We started with a 78-residue helical minibinder, set against an RrF2 family transcriptional regulator from Hyphomicrobiales.

The target: MIDLRYPTALQIVLSLAVARESGQRCTSGELAEGLGANPVLVRKLLVPLVQRGIVASSIGKNGGVWLARPADEVTLLEVYQASVDDRRLFTVRPNVPPRCVVSRNIDWFVDGLTREAEAQLASLLAGKTIAQALQEMRARDSS

The starting design: DSEEEKREFYERAIAKYEELRAKGEENLSPEERKLFEALQEFLDLAEEMKKAGGKPWSAAGLFFDAEEYERVNEQNSQ

Co-folded model of the target and the binder:
Amino acid sequence: MIDLRYPTALQIVLSLAVARESGQRCTSGELAEGLGANPVLVRKLLVPLVQRGIVASSIGKNGGVWLARPADEVTLLEVYQASVDDRRLFTVRPNVPPRCVVSRNIDWFVDGLTREAEAQLASLLAGKTIAQALQEMRARDSS
Amino acid sequence: DSEEEKREFYERAIAKYEELRAKGEENLSPEERKLFEALQEFLDLAEEMKKAGGKPWSAAGLFFDAEEYERVNEQNSQ
């Protein structure tokens, strides 16, 4: 089973960054169409992006969705954190009986490993903005 | 005043949903049924927003386009 939530959220934010450059605004339906994605999924992914101040929305004549901040102020980490919510990279089995050296210590060991892995991922993603990611895509596209 | 506008729209959407529900689903015209189903989906999305720690009316701009906004908001012209 492949989790597409972060890649989809990232593509949403990158698409809005492109639209922002020309003053264009998107509906969630237009985003879904451009992504080839289910509009219900797109709307659900927009919820945490709005809640965390990455995306803004409005109704009425000026309705739609857009980036709340300039693309050079939004990191890949922020988009990741919105898309994963409270999920950890790894979790332990619940209610393991403490019977041996492994079962008594596995929660501690996996938690430590998970924290370290999450810290390294956060460092990687914090080092790049949406603007930089878009620049890399454009450089590749034109070479 | 985007926040107040969203909140007022959300309240009208709830009122319209309740009006259509009270009619009974079997008594809805095809157009009323489309609106009722859209309002059901919107209110589910608003609940997702609330669970995420936001205001439920913040979902309005994620769901409704300008034309659907006008249909819910028909008494806005004075």

On the binder's second helix, Leu45, Met49 and Ala52 lay along the target helix running through Arg43 to Gln51, and Glu41 formed a salt bridge with that arginine. From the third helix, Leu62 nestled against the target's Leu46, Val47 and Val50, with a backbone hydrogen bond to its Ser28. The first and fourth helices met the target loop around Ile59.

Every structure and outcome here was computed, so however plausible, none is a measurement. Each trial made swaps in the incumbent, the best binder so far, and was compared with it.

## Trial 1: Position 70

Following the swap of glutamate 70 to phenylalanine, the binder was predicted to hold the target about as tightly as the incumbent. On the fourth helix, the glutamate had only grazed the target's Lys61, and the ring found no lasting partner. The binder's Glu48 picked up the target's Lys44, to no evident benefit. We kept the starting design.

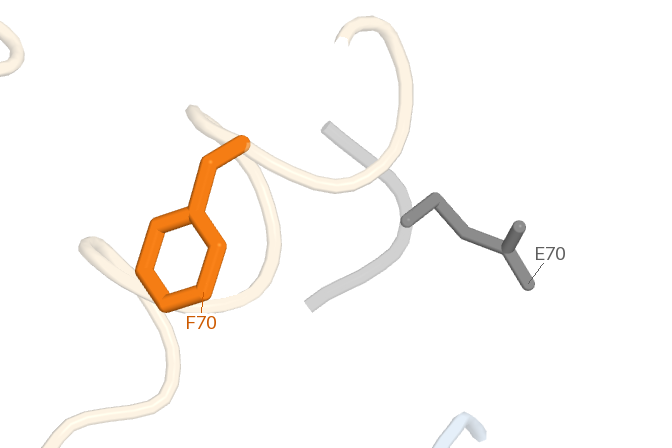
Glutamate 70 to phenylalanine, old side chain gray and new orange, with no target residue (blue in these close-ups) near enough to draw. Here and below, any dashes link polar atoms that lie close in one sampled model; only those that persist from model to model count as bonds in the text.

## Trial 2: Positions 48 and 58

Once glutamate 48 to glutamine and serine 58 to isoleucine were in the sequence, predicted affinity was far lower. The old residues, on the second and third helices, had merely brushed the target's Val47 and Ser57, respectively. Now the model could not place the binder reliably. Lost charge or added bulk might be responsible, but we cannot separate them.

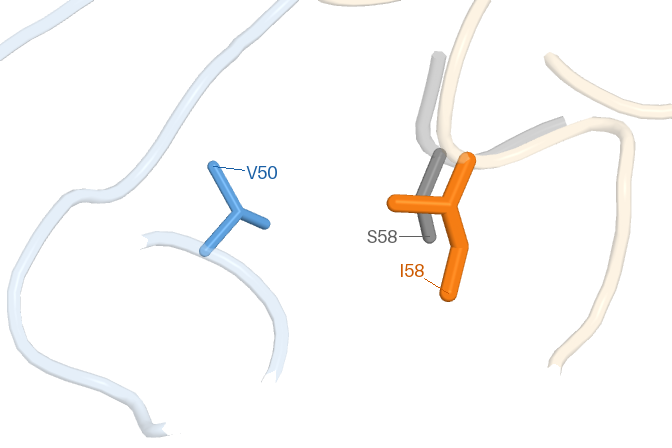
Serine 58 to isoleucine, with the target's Val50.

## Trial 3: Position 49

In this model, methionine 49 to leucine appeared to leave the binder much worse at binding. The methionine had rested on the target's Val47 and Val50, and with leucine no dependable arrangement emerged. Both are hydrophobic, so perhaps this surface needed methionine's flexible, unbranched shape.

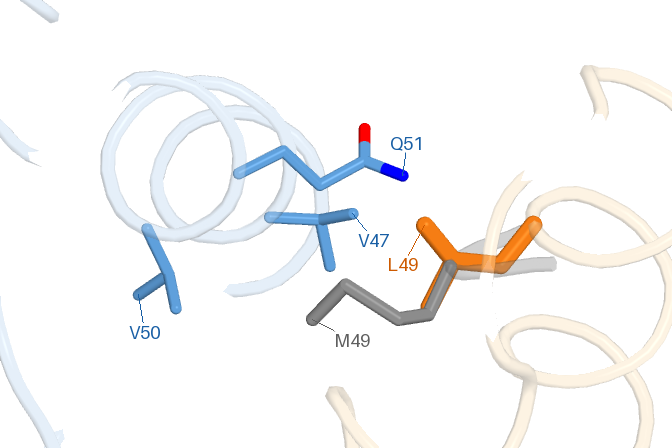
Methionine 49 to leucine, with the target's Val47, Val50 and Gln51.

## Trial 4: Position 41

The modelled interface after glutamate 41 to isoleucine was plausibly far less stable. Isoleucine cannot make the glutamate's salt bridge to the target's Arg43, and the binder's placement became uncertain. A hydrophobic side chain probably suited this charged neighborhood poorly.

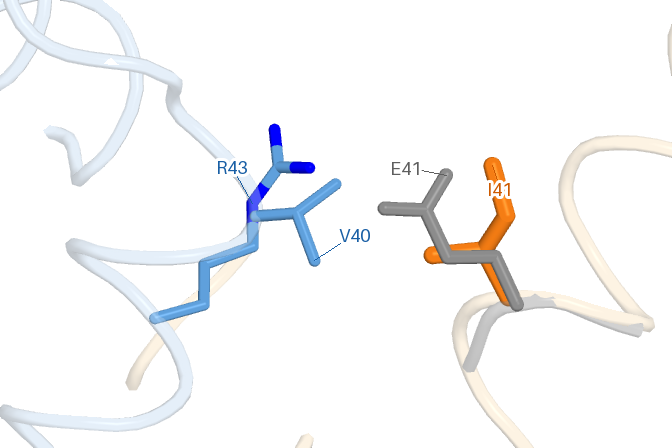
Glutamate 41 to isoleucine, overlaid on the earlier pose, with the target's Val40 and Arg43.

## Trial 5: Position 70

As a result of glutamate 70 to aspartate, predicted affinity was neither noticeably gained nor lost. The shorter acid gave up the faint touch on the target's Lys61. With a ring and a small acid both tolerated, this position seemed to contribute little. The incumbent stayed.

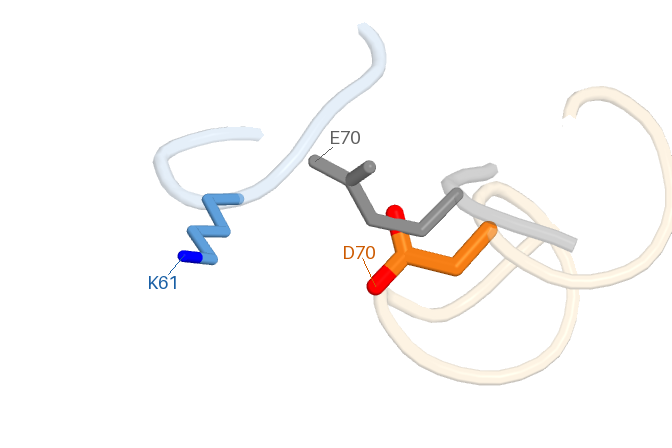
Glutamate 70 to aspartate, with the target's Lys61.

## Trial 6: Position 62

The computed effect of leucine 62 to tryptophan on binding was severely detrimental. Leucine had fitted against the target's Leu46, Val47 and Val50 while its backbone bonded to Ser28. With tryptophan, the model offered no trustworthy complex, presumably because the double ring was too large for that hollow.

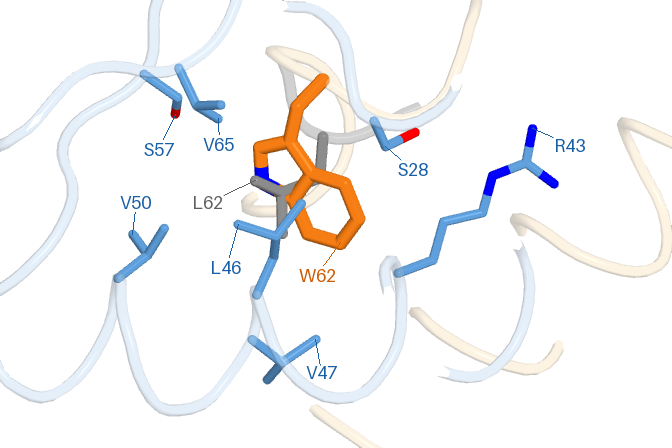
Leucine 62 to tryptophan, with the target's Ser28, Arg43, Leu46, Val47, Val50, Ser57 and Val65.

## Trial 7: Position 62

Following leucine 62 to tyrosine, the binder was expected to bind far less tightly. Again, leucine's hydrophobic contacts gave way to an uncertain pose. Tyrosine is smaller than tryptophan, but both are rigid, bulky and partly polar, which suggests that the site preferred a compact aliphatic side chain.

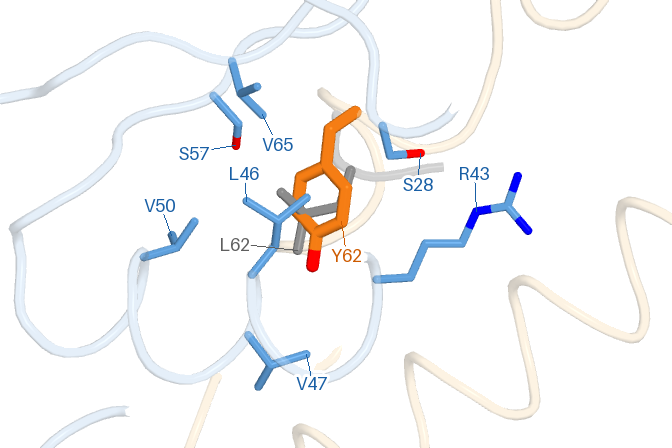
Leucine 62 to tyrosine, with the target's Ser28, Arg43, Leu46, Val47, Val50, Ser57 and Val65.

## Trial 8: Position 63

With phenylalanine 63 to isoleucine in the sequence, predicted affinity was essentially unchanged. Both side chains leaned on the target's Arg43, so an aromatic ring was apparently not required. Elsewhere, the binder's Glu48 gained a salt bridge to the target's Lys44, while its Leu62 slipped off the target's Val50. The starting design remained the incumbent.

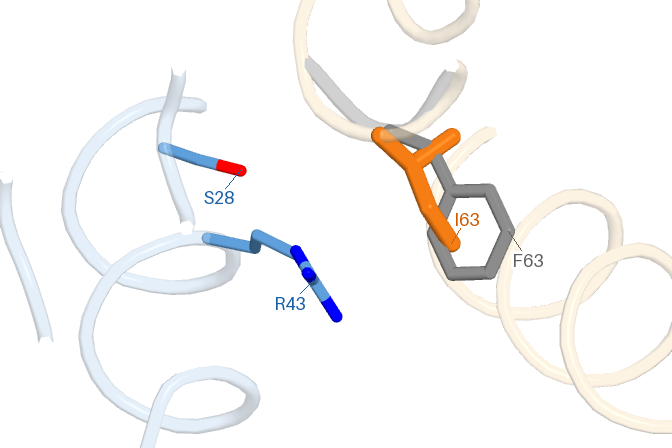
Phenylalanine 63 to isoleucine, with the target's Ser28 and Arg43.

## Trial 9: Positions 61 and 74

In this model, glycine 61 to alanine together with glutamate 74 to arginine appeared to leave the binder better at binding. On the third helix, glycine had only skimmed the target, whereas alanine settled against its Ser57, Ser58 and Ile59. The added methyl may have filled a gap and steadied the helix. Position 74 had no consistent contact before or after, but its charge reversal could have mattered, so neither swap gets sole credit.

Other contacts shifted: the binder's Met49 traded the target's Val50 for Gln51, and its Phe9 left the target's Ile59. Both swaps went into the new incumbent.

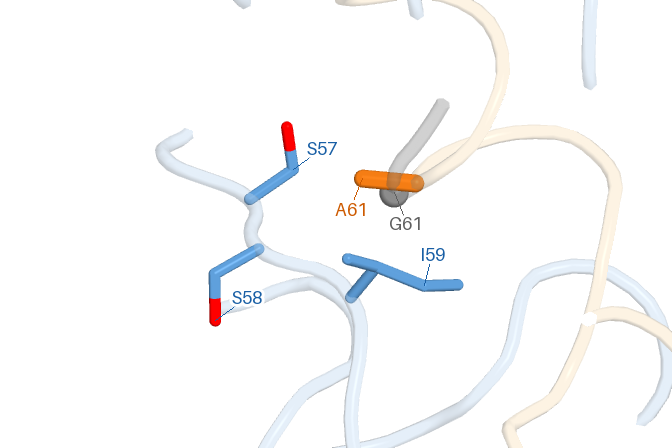
Glycine 61 to alanine, with the target's Ser57, Ser58 and Ile59.

## Trial 10: Position 52

The modelled interface after alanine 52 to arginine was plausibly much less stable. Alanine, on the second helix, had sat against the target's Gln51. Arginine kept that contact, reached the target's Pro48 and formed a salt bridge with its Asp85. Those gains do not explain the result, though confining a long, charged side chain may have carried a cost.

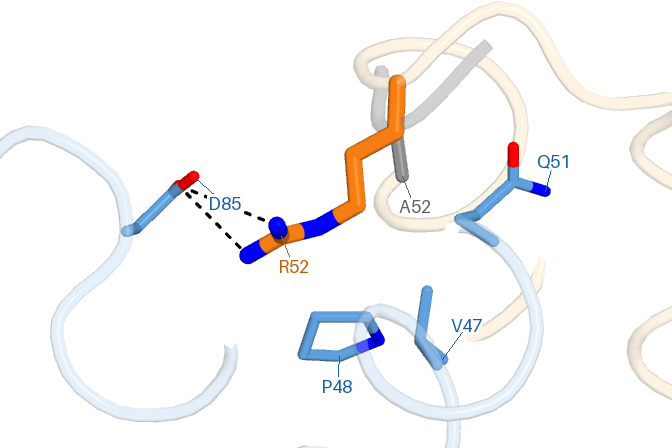
Alanine 52 to arginine, with the target's Val47, Pro48, Gln51 and Asp85.

## Trial 11: Position 60

As a result of alanine 60 to isoleucine, predicted affinity was gained. Alanine had scarcely reached the target's Ile59 from the third helix, while isoleucine pressed against it. The larger side chain likely covered more of that hydrophobic surface. We carried this swap forward.

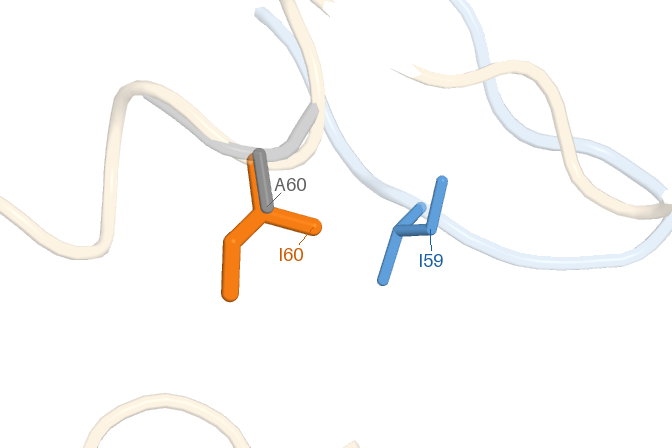
Alanine 60 to isoleucine, with the target's Ile59.

## Trial 12: Position 52

The computed effect of alanine 52 to arginine, now on the updated incumbent, was detrimental. Where alanine had met only the target's Gln51, arginine also touched Val47 and Pro48, and again paired with Asp85. The setback was milder this time, but a new salt bridge still did not mean a better design.

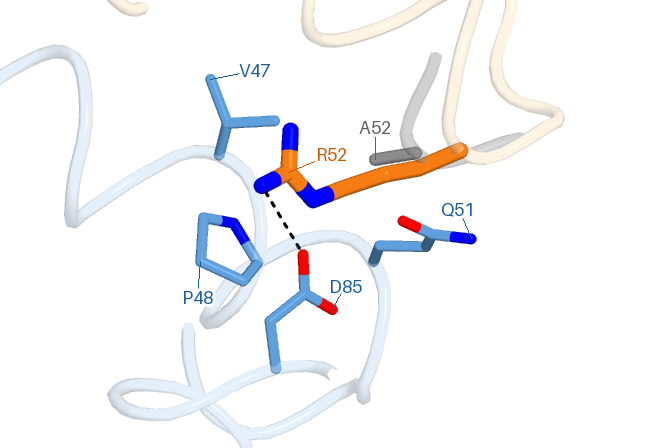
Alanine 52 to arginine, with the target's Val47, Pro48, Gln51 and Asp85.

## Trial 13: Position 6

Following lysine 6 to leucine, the binder was predicted to bind more tightly. This first-helix lysine had originally hydrogen-bonded to the backbone of the target's Ser57, but by now had no regular partner. Leucine just brushed the target's Ile59. So light a contact explains little, though it may have extended the hydrophobic cover there. This became the incumbent.

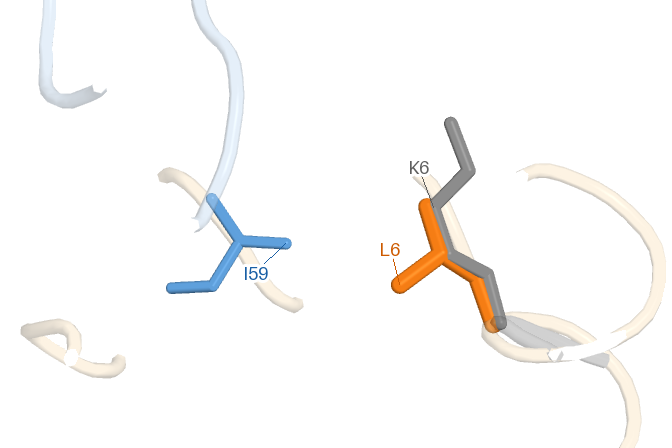
Lysine 6 to leucine, with the target's Ile59.

## Trial 14: Positions 41 and 69

Once glutamate 41 to glutamine and tyrosine 69 to serine were in the sequence, predicted affinity was far lower. The glutamate had already lost its salt bridge and, like the glutamine, only grazed the target's Val40. Serine still met the target's Ile59, though with much less surface to offer than tyrosine, and the binder's Ala66 left the target's Gly60. The missing charge, the missing ring or both could be responsible.

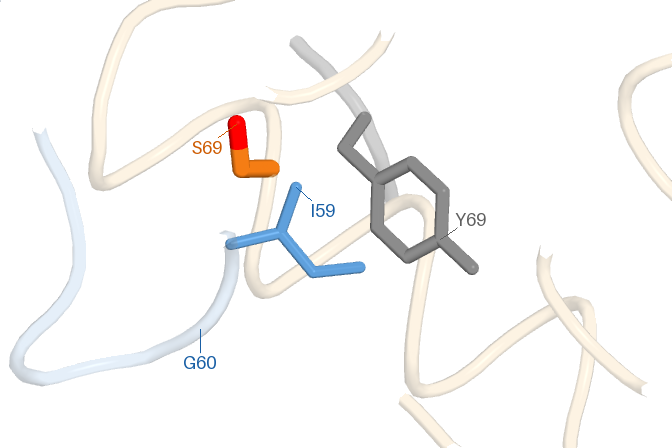
Tyrosine 69 to serine, with the target's Ile59 and Gly60.

## Trial 15: Positions 63 and 65

In this model, phenylalanine 63 to valine with aspartate 65 to serine appeared to leave the binder worse at binding. Phenylalanine had rested on the target's Arg43, and the loop aspartate on its Thr27. Both smaller replacements made only glancing contacts. Since isoleucine had been tolerated at 63, valine may have been just too short, but the serine could equally be the cause.

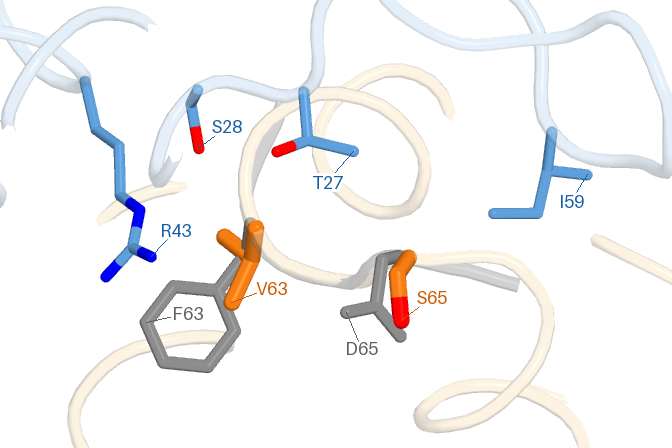
Phenylalanine 63 to valine and aspartate 65 to serine, with the target's Thr27, Ser28, Arg43 and Ile59.

## Trial 16: Position 49

The modelled interface after methionine 49 to phenylalanine was plausibly less stable. The ring kept methionine's contacts with the target's Val47 and Gln51 and added Val50. However, the binder's Leu62 lost Val50, while gaining a backbone hydrogen bond to the target's Arg43. Like leucine, phenylalanine may have been less able than methionine to adapt to this space.

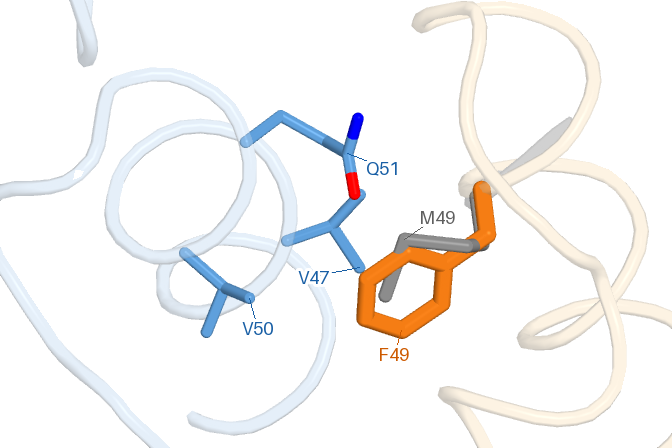
Methionine 49 to phenylalanine, with the target's Val47, Val50 and Gln51.

## What the target wanted

The best design came from trial 13, and combined lysine 6 to leucine, alanine 60 to isoleucine, glycine 61 to alanine and glutamate 74 to arginine. It was predicted to bind far better than the start, with a confidently modelled interface.

The final design: DSEEELREFYERAIAKYEELRAKGEENLSPEERKLFEALQEFLDLAEEMKKAGGKPWSAIALFFDAEEYERVNRQNSQ

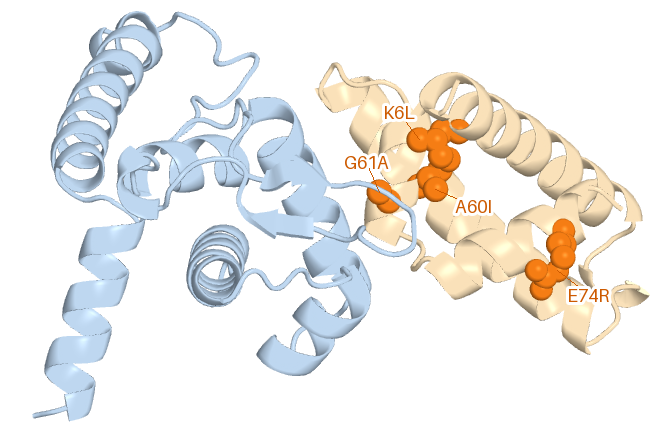
The final complex, target pale blue and binder pale orange, with side chains that differ from the start as orange spheres.

Along the target's helix from Arg43 to Gln51, the predictions favored a close hydrophobic fit: the binder's compact Leu62, flexible Met49 and small Ala52, alongside Leu45, which was never varied. Against the target's Arg43, binder position 63 accepted phenylalanine or isoleucine.

Around the target's Ile59, they favored more hydrophobic cover, from the binder's Ile60 and perhaps Leu6. Its Ala61 and Tyr69 also sat there, and its Asp65 met the target's Thr27, but these three were only tested in paired swaps.

Binder position 70 seemed forgiving, whereas Glu41 looked worth keeping. The predictions argued against aromatic rings at 62, leucine or phenylalanine at 49, isoleucine at 41, and arginine at 52, even when it found a salt bridge.